User: The target is the small subunit of an NAD(P)H nitrite reductase from Ferrimonas, possibly just one domain of it.

Target sequence: MSRYCTDWQDICALSELNPGEGVCALVQDQQLALFLLRSGQLFALDNHDPLGKANSVFRARVDEESRTLALEAAGQRRRYCLHSGRNLEQQEISLATFPVRVKNNRVQLALE

Starting minibinder, 91 residues: MSKIELEFDYGDLEKLFEILGLEDIKPINKKKKKYTVTFEPTKNGLSLKIYEDGDSKPSAKFILAMSKKEFKKFIKKFKKLSKKSKKKKKR

Folding the sequences together gives this model.
Amino acid sequence: MSRYCTDWQDICALSELNPGEGVCALVQDQQLALFLLRSGQLFALDNHDPLGKANSVFRARVDEESRTLALEAAGQRRRYCLHSGRNLEQQEISLATFPVRVKNNRVQLALE
Amino acid sequence: MSKIELEFDYGDLEKLFEILGLEDIKPINKKKKKYTVTFEPTKNGLSLKIYEDGDSKPSAKFILAMSKKEFKKFIKKFKKLSKKSKKKKKR
Repeated sequence: MSRYCTDWQDICALSELNPGEGVCALVQDQQLALFLLRSGQLFALDNHDPLGKANSVFRARVDEESRTLALEAAGQRRRYCLHSGRNLEQQEISLATFPVRVKNNRVQLALE
Repeated sequence: MSKIELEFDYGDLEKLFEILGLEDIKPINKKKKKYTVTFEPTKNGLSLKIYEDGDSKPSAKFILAMSKKEFKKFIKKFKKLSKKSKKKKKR
């Protein structure tokens, strides 16, 4: 039961993130994709796209209305839910998601 | 270190990613002749932006959380990369 989430790691200033753009964060040897929405919501997902076999999730286009990510790699389009990480086309595939917050204008991430 | 900006070809950019632990980063447009990388030290480590030839907006942004020891280790590896690439291009 000790798998959270009280170990918040400070990553960057909020001002380093631009709404609508993904950023790759490397933290404790783990690559994460960070997305800030214009609403102010912040999401952190594993950067590895298992279907594209590449660390490319941070380059996804964000659809803020549907809260989905769209990737095109290897000639295929893939979509993932920002909140759950679930692939919309292949339900058994998902990206790990991580708690992320803003405190005192700092982006903080919880890793296991 | 201060904020710095350097030009890379694609092969040197791949080597930079390797020493940073950013392997398998894709897509980066391999058709571009040069890439400009900005390096900015931050409170938590290092921030990178990559600009492809002719672009005014970065094509990729990276936030690297590094300890002081890790940053020194990166600098050592980066100096080795810089030496190998000088045979071909200015830096």

What does the binding site look like?

Expert: It centers on a target strand running from Val23 to Val27. Ile11, Cys12 and Glu16 lie on one side, and Asn55, Phe58 and Arg59 on the other. The binder's fourth strand pairs with the target strand, making backbone hydrogen bonds from Lys61, Ile63 and Ala65, while binder loops around positions 24 and 44 flank it. All structures and binding effects here are computed, and none of these binders has been made or tested.

User: Take the starting design as the reference, to be replaced whenever a trial beats it. What does K61L/F62G do?

Expert: It comes out far behind in the prediction. In the fourth strand, binder Lys61 lies against target Glu16 and Val23, and Phe62 against Cys24 and Phe58. The binder now adopts a different pose, with Leu61 meeting target Cys12 and Ala25 and Gly62 only grazing Leu26. Losing the aromatic ring may unseat the strand, though either mutation could contribute.

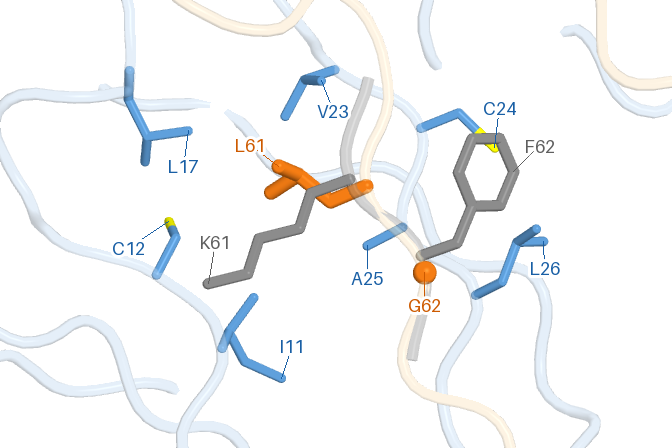
K61L/F62G near target Cys12, Cys24 and Ala25, with the old binder laid onto the new pose, old side chains gray, new ones orange and target residues blue. In every panel, a dashed line is a polar contact in that particular model; the description keeps to bonds found in a majority of the models.

User: What about F62V/I63M?

Expert: Predicted affinity is lower. Binder Val62 keeps target Cys24 but cannot reach Phe58. Met63 preserves the strand pairing and the Cys12 contact, trading target Val23 for Ile11 and Ala25. The missing contact between aromatic rings is a plausible cost, but the flexible methionine may matter too.

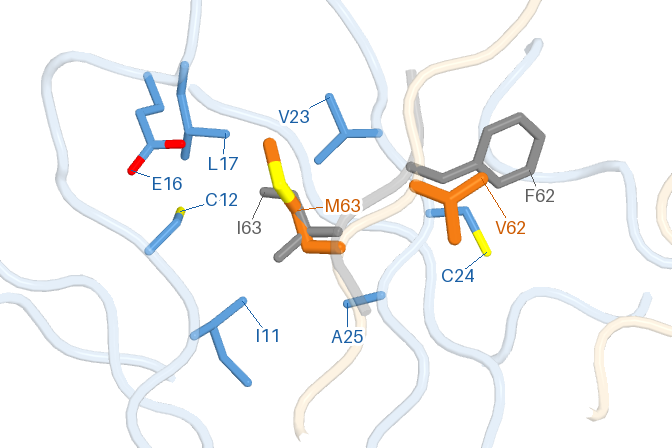
F62V/I63M with target Ile11, Cys12, Val23 and Cys24.

User: How does L22F/N44I fare in the loops?

Expert: It is predicted to weaken binding. Binder Phe22 meets target Cys24 and Gln31, where leucine rested against Leu26. Ile44 still touches target Asp10 and Ile11, but cannot make asparagine's hydrogen bonds to the Asp10 backbone and Arg106. A greasy side chain probably suits that charged patch less well, although its effect is not isolated.

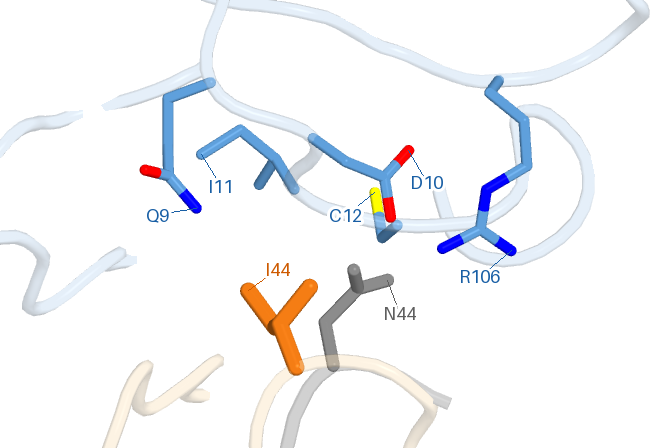
N44I beside target Asp10, Ile11 and Arg106.

User: And S59E/A65V, in the fourth strand?

Expert: This pair comes out ahead in the prediction and becomes the reference. Binder Ser59 offers target Arg59 only a backbone hydrogen bond, whereas Glu59 forms a salt bridge with it. Val65 keeps alanine's pairing with target Leu26 and contact with Val27, and also reaches Ile11. Binder Ser47 and Lys61 gain a hydrogen bond and a salt bridge, respectively, to target Glu16. Complementary charge and fuller hydrophobic contact could both help.

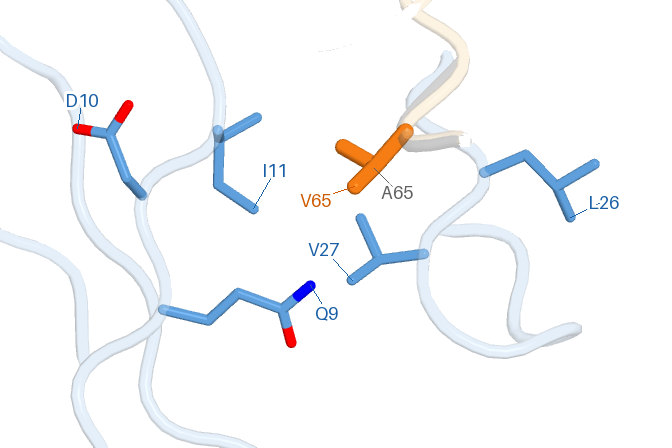
A65V with target Ile11, Leu26 and Val27.

User: What happens with E52D/V65I?

Expert: Predicted affinity is about the same, so the reference stays. Binder position 52, in the third strand, has no lasting contact with the target as either acid. Ile65 meets target Ile11 and Val27 just as valine does, suggesting room for a slightly larger branched side chain. Binder Asn44 loses several contacts, including its bond to target Arg106, without a net penalty.

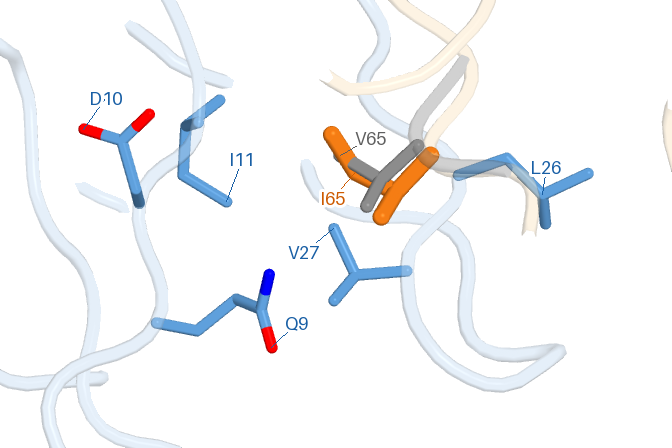
V65I next to target Ile11 and Val27.

User: What does K26E/E59Q give?

Expert: The two designs are level in the prediction. Binder Gln59 gives up the salt bridge and scarcely reaches target Arg59. In the loop, Glu26 lies against target Ser56 and Arg59, replacing lysine's backbone hydrogen bond. Either the nearby acid compensates, or the salt bridge is not essential.

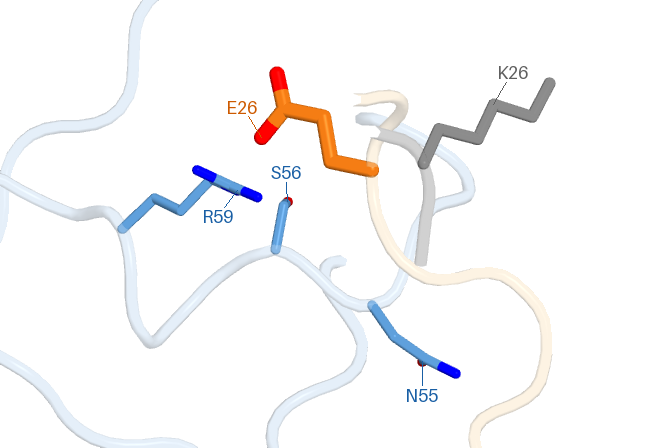
K26E near target Ser56 and Arg59.

User: How about L22I/I63L?

Expert: Predicted affinity is much lower. Binder Ile22 still meets target Leu26, and Leu63 keeps the strand pairing, Cys12 and Val23, while losing Ala25. The binder loop also loses backbone hydrogen bonds to target Gln31, Asn55 and Arg59, gaining another to Gln31 from Gly21. Leucine and isoleucine branch at different carbons, which may disturb both loop and strand, but the local contacts hardly explain so large a drop.

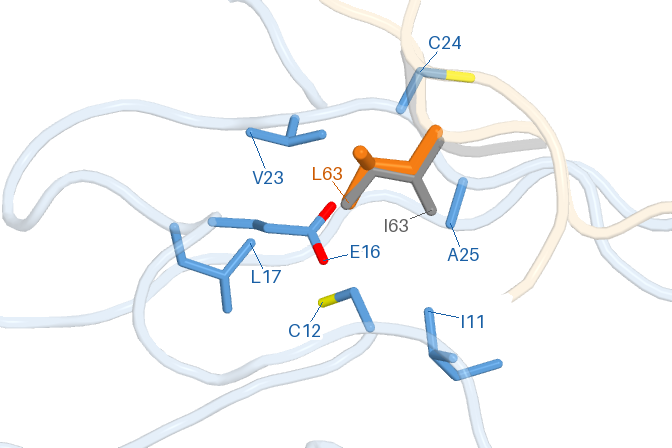
I63L among target Cys12, Val23 and Ala25.

User: What is the outcome for D24S/F62R?

Expert: It falls far behind in the prediction, and the binder cannot be placed reliably, so its new contacts are unknown. In the reference, binder Asp24 pairs its backbone with target Asn55, and Phe62 sits against Cys24 and Phe58. Arginine would bring a charge into that nonpolar spot, near target Arg59. That is a plausible cause, though the serine cannot be cleared.

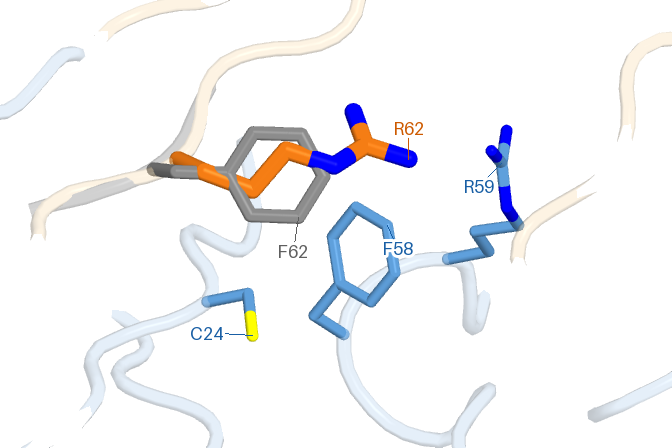
F62R with target Cys24, Phe58 and Arg59.

User: And E59R/L64H?

Expert: These mutations are predicted to weaken binding greatly. Binder Arg59 makes a backbone hydrogen bond to target Arg59, but the salt bridge gives way to neighboring positive charges. His64 still touches target Leu26, with a more polar side chain than leucine. Repulsion and a poorer hydrophobic match probably add up.

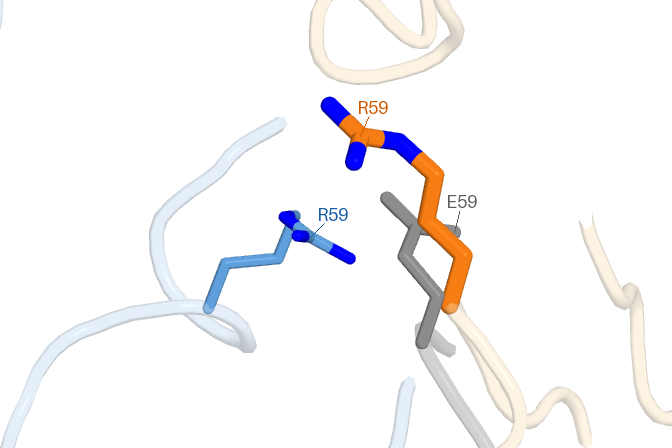
E59R beside target Arg59.

User: What does D24G/I25A do to the loop?

Expert: It is predicted to strengthen binding, and the reference now carries D24G/I25A along with S59E/A65V. Binder Gly24 keeps the backbone pairing with target Asn55. Ala25 gives up isoleucine's contacts with target Gln31 and Phe58, and its backbone bonds to Arg59 in place of binder Lys26. Smaller residues may let the loop settle more comfortably, though neither mutation can be credited alone.

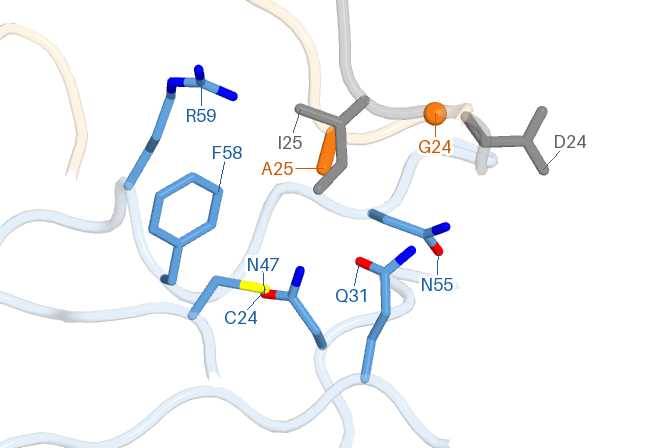
D24G/I25A near target Gln31, Asn55, Phe58 and Arg59.

User: Against that reference, how does K34I/L64V do?

Expert: Predicted binding is essentially unchanged, and neither mutation is kept. Binder loop position 34 stays off the interface as lysine or isoleucine. Val64 touches target Leu26 as leucine does, so a somewhat smaller hydrophobic side chain seems sufficient.

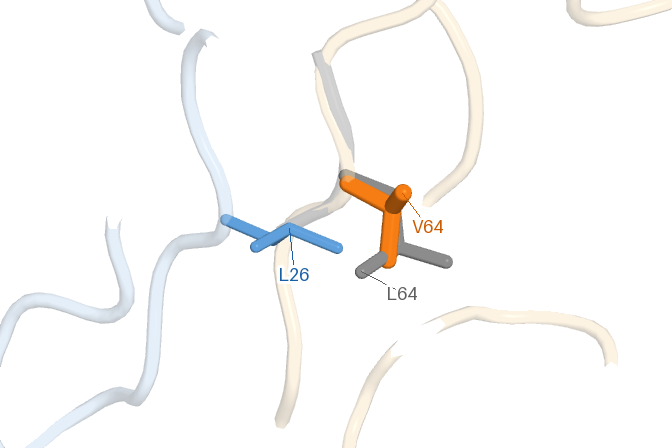
L64V against target Leu26.

User: What about N44G/A60F?

Expert: The design comes out far behind in the prediction. Binder Gly44 loses asparagine's hydrogen bonds to target Asp10 and Arg106. Phe60, in the fourth strand, touches target Arg59 as well as alanine's partner Phe58. Meanwhile, Arg59 loses its bonds to binder Ala25 and Glu59, suggesting that the ring crowds it away from those partners.

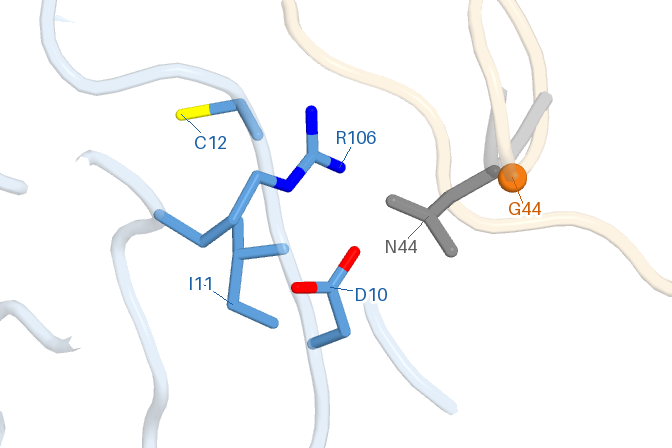
N44G near target Asp10 and Arg106.

User: How does E59D/A60I compare?

Expert: Predicted affinity drops sharply. Binder Asp59 keeps the charge but is shorter than glutamate, and the salt bridge to target Arg59 disappears. Ile60 contacts both Phe58 and Arg59 of the target, as phenylalanine does. Insufficient reach at 59 and excess bulk at 60 are both plausible causes.

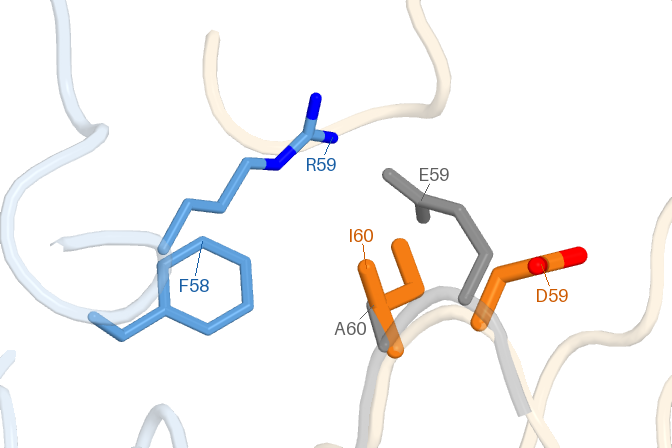
E59D/A60I with target Phe58 and Arg59.

User: And K43A/E59A?

Expert: It is predicted to weaken binding. Ala43 removes a positive charge from the binder loop near target Arg106, which ought to ease repulsion. Ala59, however, loses the salt bridge and only brushes target Arg59. That loss may outweigh any relief, with no added acid at binder position 26 to compensate.

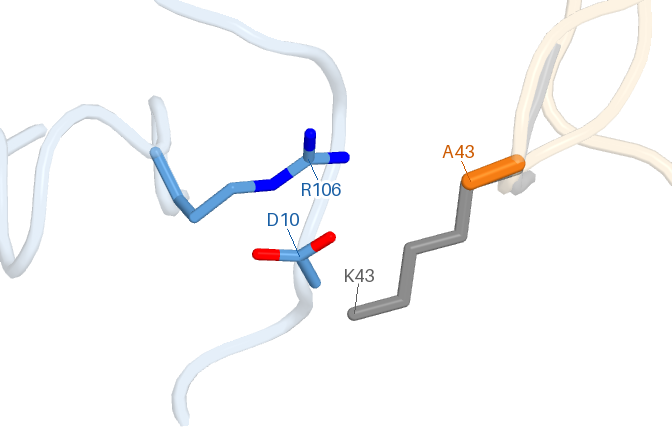
K43A near target Asp10 and Arg106.

User: What comes of I63V/V65L?

Expert: The prediction puts it about even with the reference. Binder Val63 retains target Cys12, Glu16 and Ala25 and adds Val23. Leu65 retains Ile11 and Val27 and adds Gln9, and the strand pairing holds. Valine branches at the beta carbon like isoleucine, which may explain why it fits at 63 when the methionine and leucine variants fare worse.

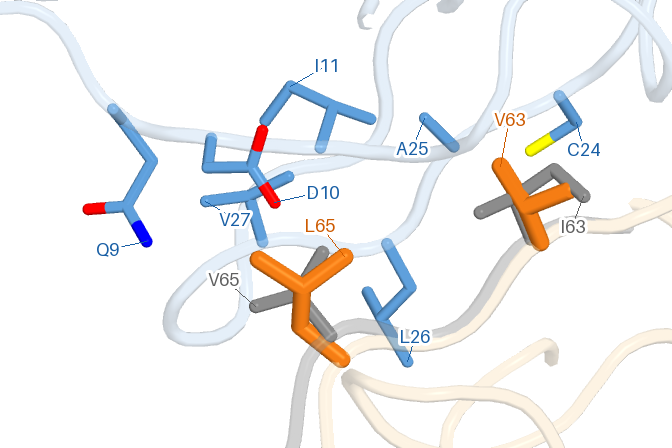
I63V/V65L with target Gln9, Ile11, Ala25 and Val27.

User: How does E23Q/K61R turn out?

Expert: Predicted affinity barely moves. Binder Gln23 keeps the loop's backbone bond to target Asn55 and adds one to Gln31. Arg61 preserves lysine's bonds to the backbones of target Glu16 and Cys24, and its Val23 contact. The salt bridge to Glu16 and the bond from binder Ser47 both vanish, so they appear dispensable here.

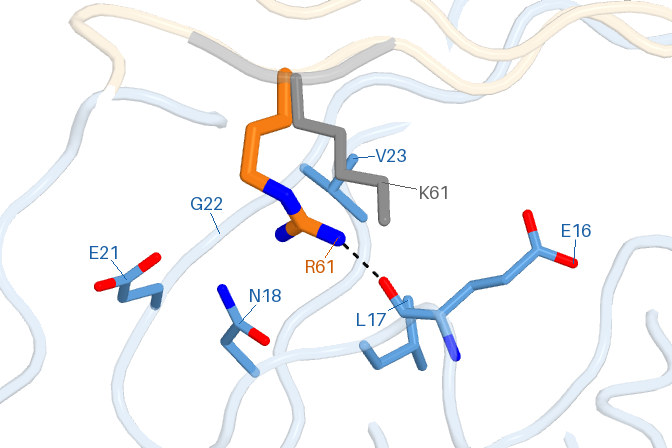
K61R beside target Glu16 and Val23.

User: What about E59H/A60K?

Expert: This pair comes out behind in the prediction. Binder His59 makes no persistent contact, so the salt bridge is gone. Lys60 still touches target Phe58, but adds bulk and positive charge near Arg59, both probably unwelcome. Binder Glu23 and Ser47 also lose their bonds to target Asn55 and Glu16.

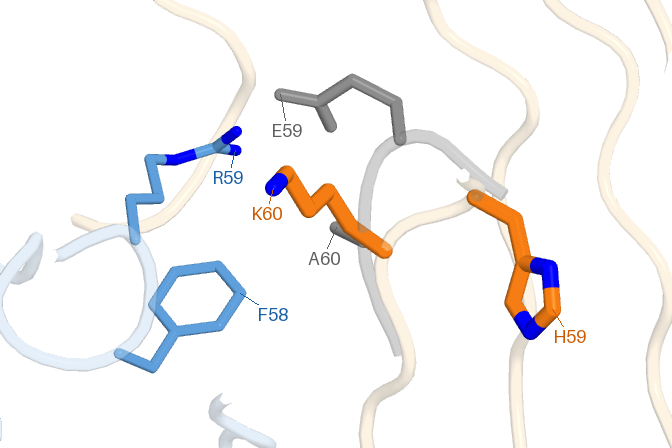
E59H/A60K near target Phe58 and Arg59.

User: What is the effect of A25G/L64A?

Expert: Predicted affinity is lower. Binder Gly25 loses the backbone bond to target Arg59, and Ala64 hardly reaches Leu26. Glycine may leave the loop too flexible, while alanine seems too short for a contact that leucine and valine both make.

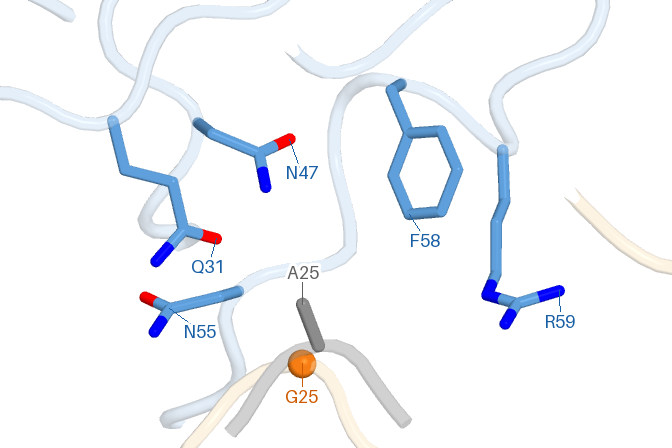
A25G near target Asn55, Phe58 and Arg59.

User: And S47P/F62Y?

Expert: It is predicted to weaken binding substantially. Binder Tyr62 keeps target Cys24 and Phe58 and even adds a hydrogen bond to Arg59. Pro47 loses serine's bond to target Glu16, and nearby binder Asn44 loses its bond to Arg106. Both bonds disappear in other trials without a net cost, so proline distorting the third strand is a likelier explanation. A penalty from the tyrosine remains possible.

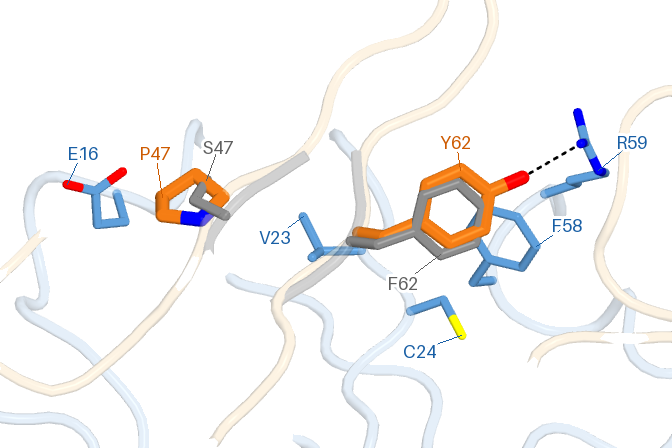
S47P/F62Y with target Glu16, Cys24, Phe58 and Arg59.

User: Which design is best overall?

Expert: The one carrying D24G/I25A/S59E/A65V. Its predicted affinity is much higher than that of the starting design, and its interface is modelled with confidence.

Final sequence: MSKIELEFDYGDLEKLFEILGLEGAKPINKKKKKYTVTFEPTKNGLSLKIYEDGDSKPEAKFILVMSKKEFKKFIKKFKKLSKKSKKKKKR

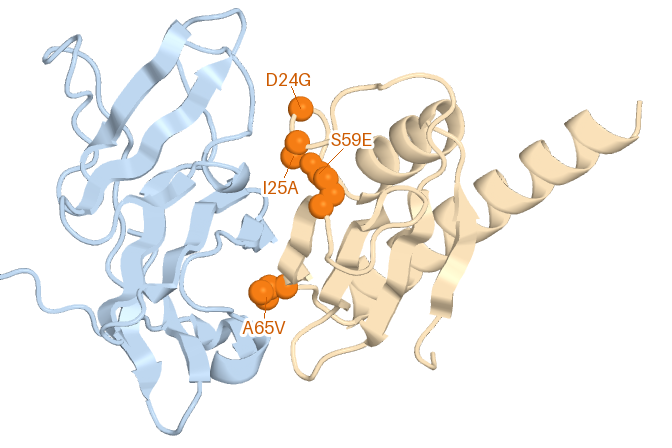
The final complex, with the target pale blue, the binder pale orange and side chains that differ from the start as orange spheres.

User: What does this target want from a binder?

Expert: The predictions favor a strand paired with target Cys24 and Leu26 and lined with well-fitted hydrophobic side chains. On the binder, that means phenylalanine at 62 against target Phe58, isoleucine or valine at 63, leucine or valine at 64, and valine, isoleucine or leucine at 65 against target Ile11 and Val27. Lysine or arginine suits 61, beside target Glu16.

Around target Arg59, they favor glutamate at binder position 59, or glutamine accompanied by glutamate at 26, with a small alanine at 60. In the loops, glycine at 24 and alanine at 25 suit backbone bonding to target Asn55 and Arg59, while Leu22 and the polar Asn44 are best retained.

They disfavor bulk at binder position 60, positive charge at 59, loss of the ring at 62, alanine or histidine at 64, and proline at 47. Since every trial pairs mutations, each of these preferences is an inference.